The starting design is a 63-residue minibinder that sits with its first and third helices against AdaA, a bifunctional transcriptional activator and DNA repair enzyme from Paenibacillaceae. All structures and binding effects described here are computed, not measured.

Target sequence: MDTELFDKVYESIVNRQPTYDGIYYTGVKTTKIVCRPSCRARTPKRENITLYPNLKSAIRDGFRPCKRCKPETPGTLNPDAMLAAQVDAIISANYTSALTLSSLADQLAISPYHLQRTYKRVTDRTPIERLHQVRLKEAKFLLADRKLTISGIALSVGYKHASHFAVWFREQTGLSPTAYRAAIQSNAESRTD

Starting design: SDFFKEGSAIMQQFQEADGDKRIQRRLYRELQRLLRRAQRAGNKAAVIWIKLFMEIVQNAIAQ

A model of the two together, with the target as the first chain:
Amino acid sequence: MDTELFDKVYESIVNRQPTYDGIYYTGVKTTKIVCRPSCRARTPKRENITLYPNLKSAIRDGFRPCKRCKPETPGTLNPDAMLAAQVDAIISANYTSALTLSSLADQLAISPYHLQRTYKRVTDRTPIERLHQVRLKEAKFLLADRKLTISGIALSVGYKHASHFAVWFREQTGLSPTAYRAAIQSNAESRTD
Amino acid sequence: SDFFKEGSAIMQQFQEADGDKRIQRRLYRELQRLLRRAQRAGNKAAVIWIKLFMEIVQNAIAQ
Repeated sequence: MDTELFDKVYESIVNRQPTYDGIYYTGVKTTKIVCRPSCRARTPKRENITLYPNLKSAIRDGFRPCKRCKPETPGTLNPDAMLAAQVDAIISANYTSALTLSSLADQLAISPYHLQRTYKRVTDRTPIERLHQVRLKEAKFLLADRKLTISGIALSVGYKHASHFAVWFREQTGLSPTAYRAAIQSNAESRTD
Repeated sequence: SDFFKEGSAIMQQFQEADGDKRIQRRLYRELQRLLRRAQRAGNKAAVIWIKLFMEIVQNAIAQ
């Protein structure tokens, strides 16, 4: 499996996302159990999994089906999992824009209530919490570049005002953007030793 | 205009193909055509959605 694809599937396993359910199967080497990627019973370490493109390949390699997630149940792609993956695609494409629950629901031609309830049931997060997660990951990445201003980073992750970004970032991390950048610098300097 | 539904239908056929390389190569070409339509439409979310499936199918063909 391509390393980039493996990393995307592994991220879905850690986050309990059903994006790859019915597409890939997680062979957990330490237990010899094969699971769906979204299985809630296990969060295996990256080095302890093999990803299979079908269940019979995992069974042939000596893995037994998980009794909790029951990956052997015949699969059409789950409509609720598909909805969640579509929401994630929209968020990934548009996180710099003013996305709301209503605007997401409109793009998917469903009610905001149905969208929020279904997405939370599938992913254990609301769509807006996922937006914050995506923006936060990007903000942390950009803060590692000392040449970028805090105001520039705020705009790059969808905040019109640096002050609003700073409040939000502190709520998410416990640190101001400036303090977070300083912490990254201290850690980087100790590693050059 | 409903790229999400079209992509999902292709991936359902991919699952049903159960490793048949001829079918997988045909479905990859259908995903390529769908990707070009999504790009021309400027639908960035659909582009991400379709590329997800193209990567999965390409990996399966390479095995």

The binder's Phe4, Ala45, Ile48, Trp49 and Phe53 cover a helical target surface that includes Met82, Gln86, Ala89, Ile90 and Leu108. Binder Gln15, Leu52 and Ile56 meet target loops around Tyr20 and Leu77, while binder Glu55 and Asn59 rest on target Leu5. Every change below is made in the binder.

## Design 1: position 4

What's the effect of p.Phe4Met on binding to the target?

Prediction: Negative. Phe4 lies against target Gln86, Ile90 and Leu108, and with methionine the binder has no reliable modelled placement. A flexible chain may fill this largely hydrophobic patch less well than a ring. Phe4 stays.

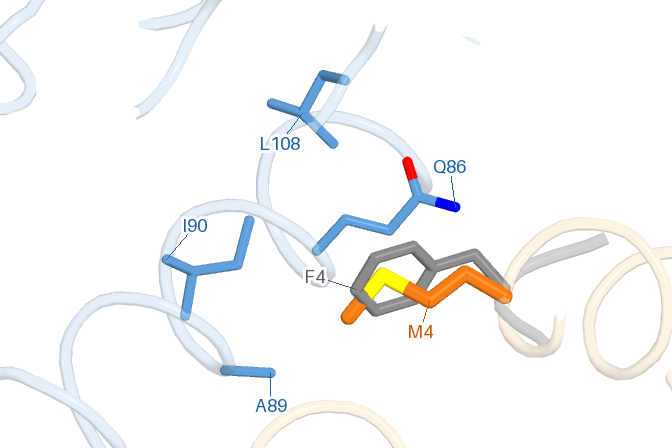
The p.Phe4Met change, with the old side chain gray, the new one orange, and target Gln86, Ala89, Ile90 and Leu108 blue. Each close-up shows one of several predicted models, with close polar atoms joined by dashes; some don't hold up in repeat predictions, and the text doesn't count them.

## Design 2: position 12

Is the p.Gln12Leu variant worse at binding than the starting design?

Prediction: No, it is about equivalent. Both side chains only graze target Thr76 and Leu77. Binder Gln15 loses its hydrogen bond to the backbone of target Gly22, apparently at little net cost. The change is not kept.

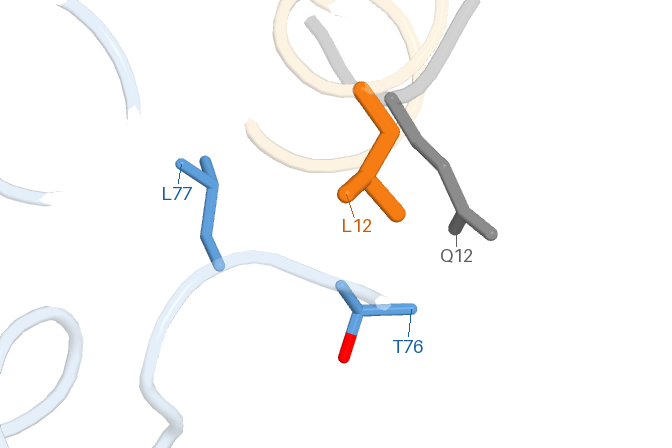
The p.Gln12Leu change beside target Thr76 and Leu77.

## Design 3: position 18

Is binding increased, decreased or unchanged by p.Asp18Tyr?

Prediction: Essentially unchanged. Asp18, in a binder loop, just brushes target Lys56, and tyrosine finds no lasting contact, so the position seems peripheral. Asp18 stays.

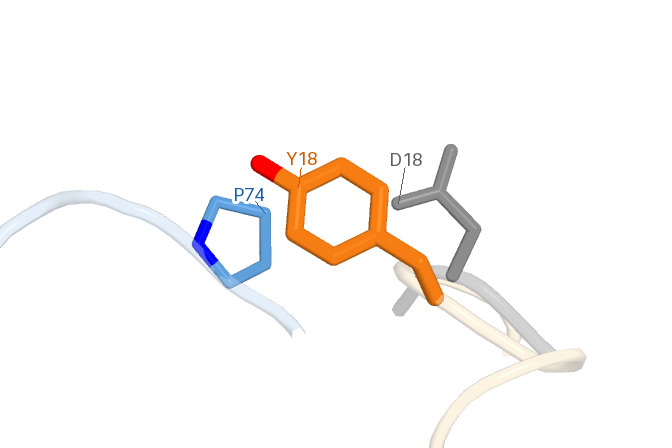
The p.Asp18Tyr change with target Pro74, the old binder overlaid on the new pose.

## Design 4: position 8

What impact does p.Ser8Thr have on binding strength?

Prediction: Binding strength increases. In the first helix, Ser8 lightly touches target Leu77, Met82 and Gln86, and threonine only skims Met82 and Gln86. These contacts do not explain the gain. The variant becomes the working design, on which further changes are made and judged.

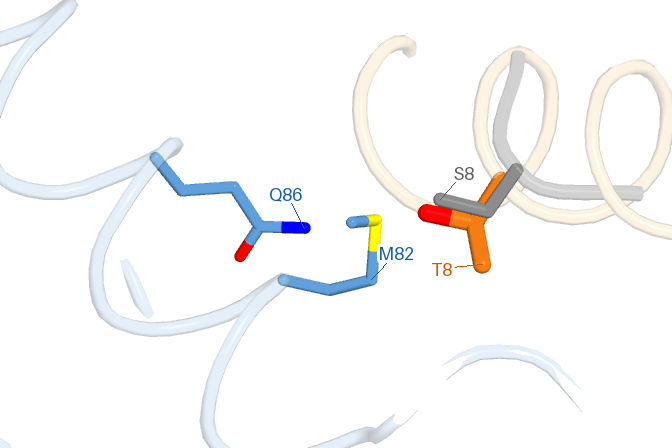
The p.Ser8Thr change beside target Met82 and Gln86.

## Design 5: position 4

Briefly: p.Phe4Met and binding, now with Thr8 in place?

Prediction: Impairs it greatly. Without the ring against target Gln86, Ile90 and Leu108, the binder again cannot be placed reliably. Thr8 evidently does not compensate, and Phe4 is retained.

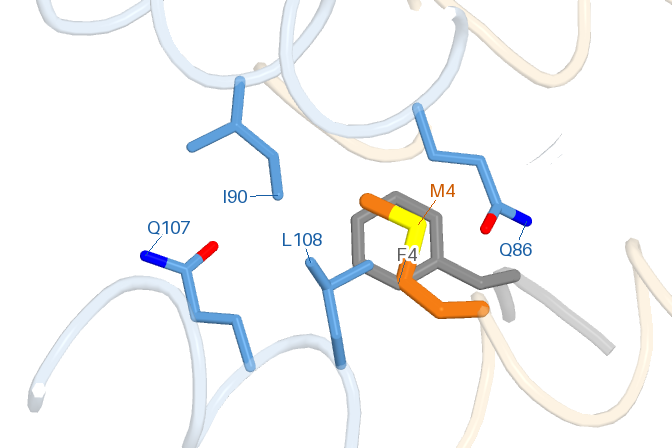
The p.Phe4Met change with target Gln86, Ile90, Gln107 and Leu108.

## Design 6: positions 4 and 15

How should a variant with p.Phe4Gln and p.Gln15Met rank against the working design in binding?

Prediction: Far below it. In the working design, Gln15 rests on target Thr76 and Leu77 and hydrogen-bonds to the latter's backbone. The variant's pose is uncertain. Polar glutamine probably suits Phe4's hydrophobic patch poorly, but the two effects cannot be separated. Both changes are dropped.

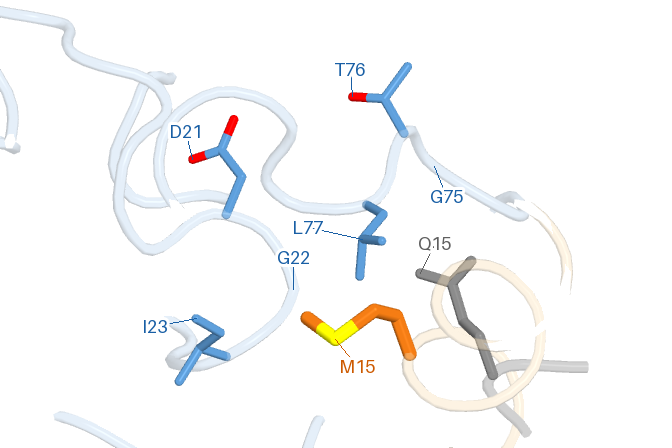
The p.Gln15Met change near target Gly22, Ile23, Thr76 and Leu77.

## Design 7: positions 4 and 11

What's the effect of p.Phe4Leu with p.Met11Leu on binding?

Prediction: Negative, strongly so. No dependable pose emerges. Met11 only grazes target Leu77, whereas Phe4 is well engaged, so losing the ring is the likelier cause, though it is not isolated here. Neither change is kept.

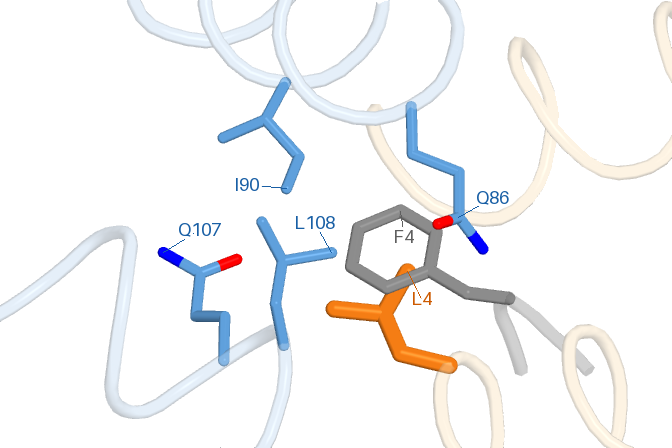
The p.Phe4Leu change with target Gln86, Ile90, Gln107 and Leu108.

## Design 8: positions 46 and 49

Is a variant with p.Ala46Leu and p.Trp49Phe worse at binding than the working design?

Prediction: Yes, it is worse. Position 46, in the third helix, makes no stable target contact before or after. Trp49 covers target Ala85, Gln86 and Ala89, while Phe49 covers Met82, Ala85 and Gln86. Binder Phe4 also slips off target Ile90 and Leu108, which may explain the loss. Either change could be responsible, and the pair is dropped.

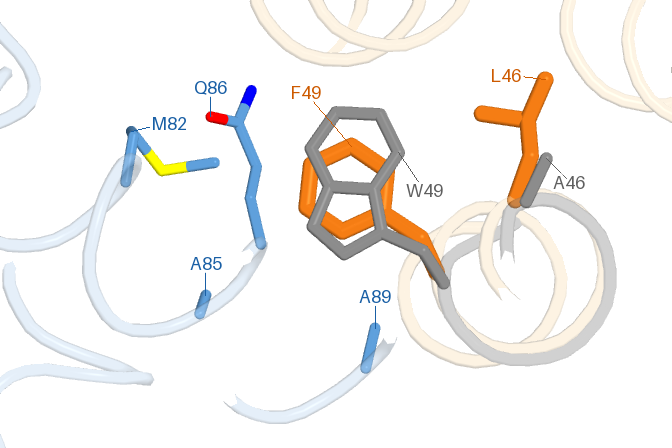
The p.Trp49Phe and p.Ala46Leu changes with target Met82, Ala85, Gln86 and Ala89.

## Design 9: positions 4 and 18

Is binding increased, decreased or unchanged by p.Phe4Leu with p.Asp18Leu?

Prediction: Greatly decreased. The variant has no trustworthy pose. Asp18 has no persistent target contact to lose, and p.Phe4Leu is shared with design 7, so suspicion again falls on position 4. The working design stands.

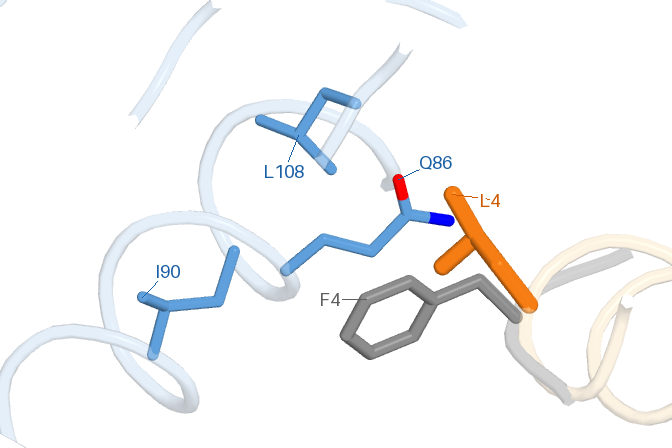
The p.Phe4Leu change with target Gln86, Ile90 and Leu108, the variant overlaid on the earlier design's pose.

## Design 10: positions 15 and 55

What impact do p.Gln15Ile and p.Glu55Met together have on binding strength?

Prediction: Binding strength increases greatly. Ile15 gives up glutamine's hydrogen bond but nestles against target Gly22, Ile23 and Leu77. Glu55 forms a salt bridge with target Lys8, yet lies close to the similarly charged Asp2 and Glu4. Neutral Met55 keeps the contact with target Leu5 and also leans on Asp2.

Elsewhere, binder Ile56 reaches target Leu5, binder Asn59 hydrogen-bonds to target Tyr24, and binder Ala60 meets target Pro53. Better hydrophobic packing and less charge repulsion plausibly contribute, though neither change can be credited alone. Both enter the working design.

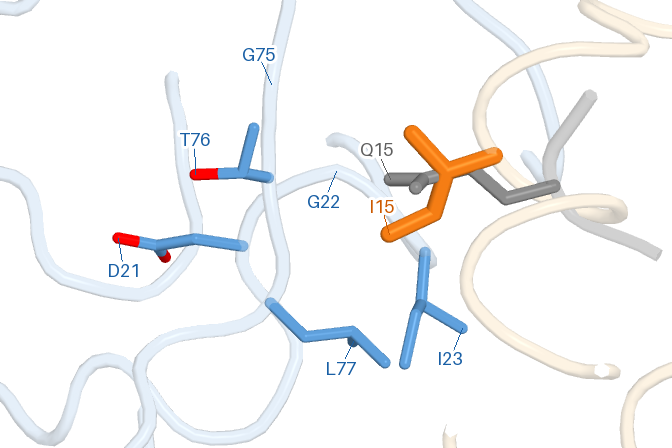
The p.Gln15Ile change near target Gly22, Ile23, Thr76 and Leu77.

## Design 11: position 45

Briefly: p.Ala45Arg and binding?

Prediction: Impairs it severely. Ala45 sits against target Ile90, and the arginine variant finds no convincing placement. A long, charged side chain probably cannot fit where a methyl group meets a hydrophobic surface. Ala45 stays.

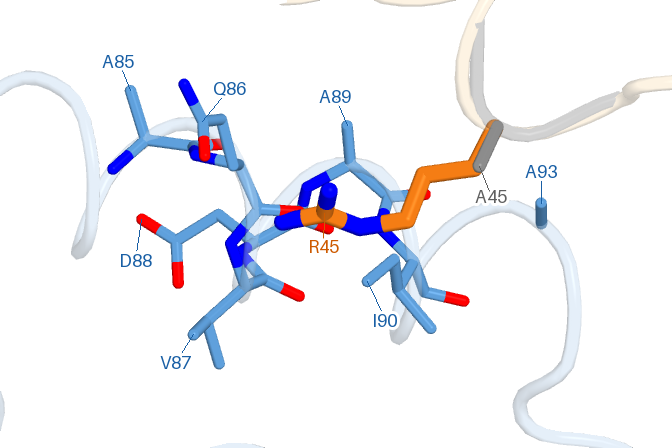
The p.Ala45Arg change near target Gln86, Ala89, Ile90 and Ala93, the variant overlaid on the earlier design's pose.

## Design 12: position 56

How should the p.Ile56Val variant rank against the working design in binding?

Prediction: Below it. From the third helix, Ile56 touches target Leu5, Ile23 and Tyr24. Valine, a carbon shorter, keeps Leu5 and Tyr24 but misses Ile23, suggesting that this site rewards the longer reach. Ile56 stays.

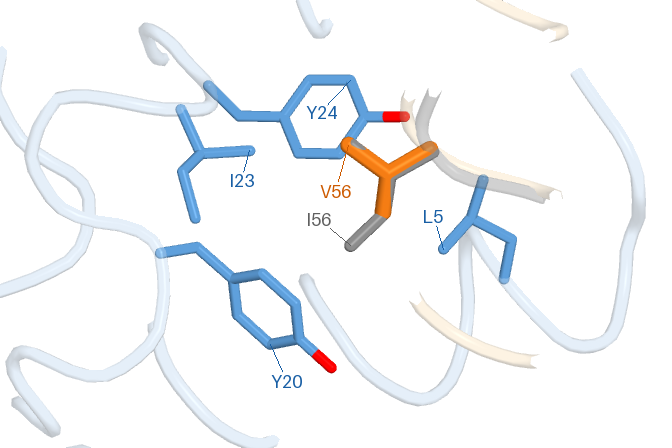
The p.Ile56Val change with target Leu5, Tyr20, Ile23 and Tyr24.

## Design 13: positions 8 and 55

What's the effect of p.Thr8Phe with p.Met55Lys on binding?

Prediction: Negative. Phe8 presses on target Leu77 and Met82, which threonine only brushes. Lys55 gains a salt bridge to target Glu4 but loses methionine's packing against Asp2 and Leu5. The lost packing may outweigh the salt bridge, or the ring may crowd the interface. Neither change is kept.

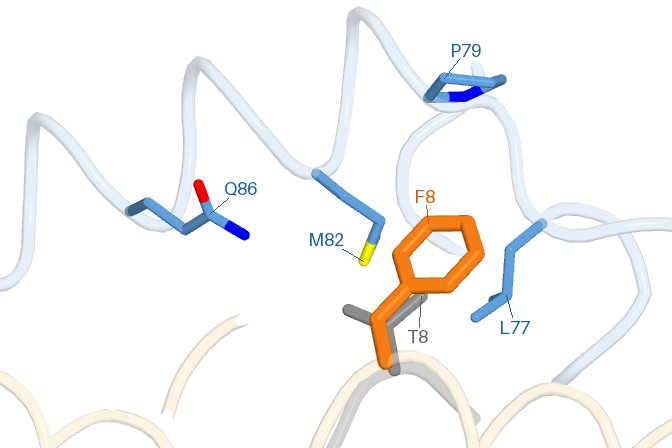
The p.Thr8Phe change with target Leu77, Pro79, Met82 and Gln86.

## Design 14: positions 4 and 56

Is a variant with p.Phe4Met and p.Ile56Thr worse at binding than the working design?

Prediction: Yes, far worse. Met4 holds only target Ile90, while the small, polar Thr56 leaves target Leu5 and Tyr24 and merely skims Gly22, Ile23, Leu77 and Met82. The binder shifts: its Gln12 leaves target Thr76 and Leu77, and its Phe14 leaves target Ile23. New contacts, including a hydrogen bond from binder Thr8 to target Gln86, do not make up the loss. Weakening both hydrophobic anchors probably lets the binder slide, and both changes are dropped.

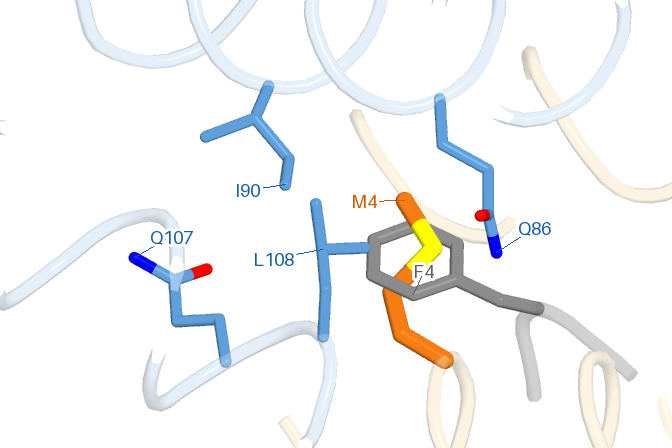
The p.Phe4Met change near target Gln86, Ile90, Gln107 and Leu108.

## Design 15: position 49

Is binding increased, decreased or unchanged by p.Trp49Phe alone?

Prediction: Increased. Trp49 here lies on target Ala85 and Gln86. Phe49 keeps these and adds Ala89, while binder Thr8 settles onto target Met82, so the smaller ring may allow a closer fit. The loss in design 8 may therefore stem from p.Ala46Leu, although positions 15 and 55 also differ there. The change is kept.

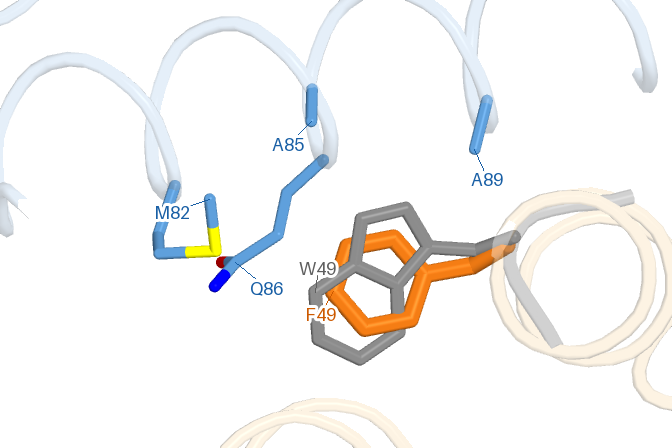
The p.Trp49Phe change with target Met82, Ala85, Gln86 and Ala89.

## What the target wants

The best design overall carries p.Ser8Thr, p.Gln15Ile, p.Trp49Phe and p.Glu55Met. It is predicted to bind far better than the starting design, with a confidently modelled interface.

Final design: SDFFKEGTAIMQQFIEADGDKRIQRRLYRELQRLLRRAQRAGNKAAVIFIKLFMMIVQNAIAQ

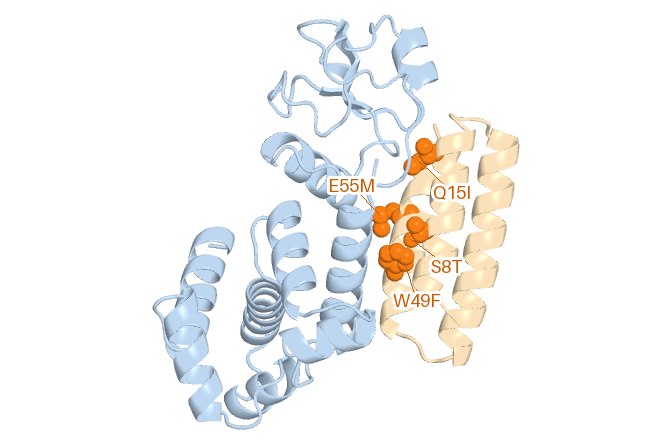
The whole final complex, with the target pale blue, the binder pale orange and the side chains that differ from the start as orange spheres.

The predictions favor a closely fitted, mostly hydrophobic binder face. Against the target's helices, they favor phenylalanine at binder position 4 for target Ile90 and Leu108, a small alanine at 45, and phenylalanine over tryptophan at 49, at least in the final setting. Threonine is preferred to serine at 8. Toward the target's loops and Leu5, they favor isoleucine's full reach at 56 and the nonpolar pairing of binder Ile15 and Met55.

The changes tried singly at binder positions 12 and 18 make little predicted difference. The predictions argue against replacing Phe4, putting a bulky charged residue at 45, shortening Ile56, or combining Phe8 with Lys55.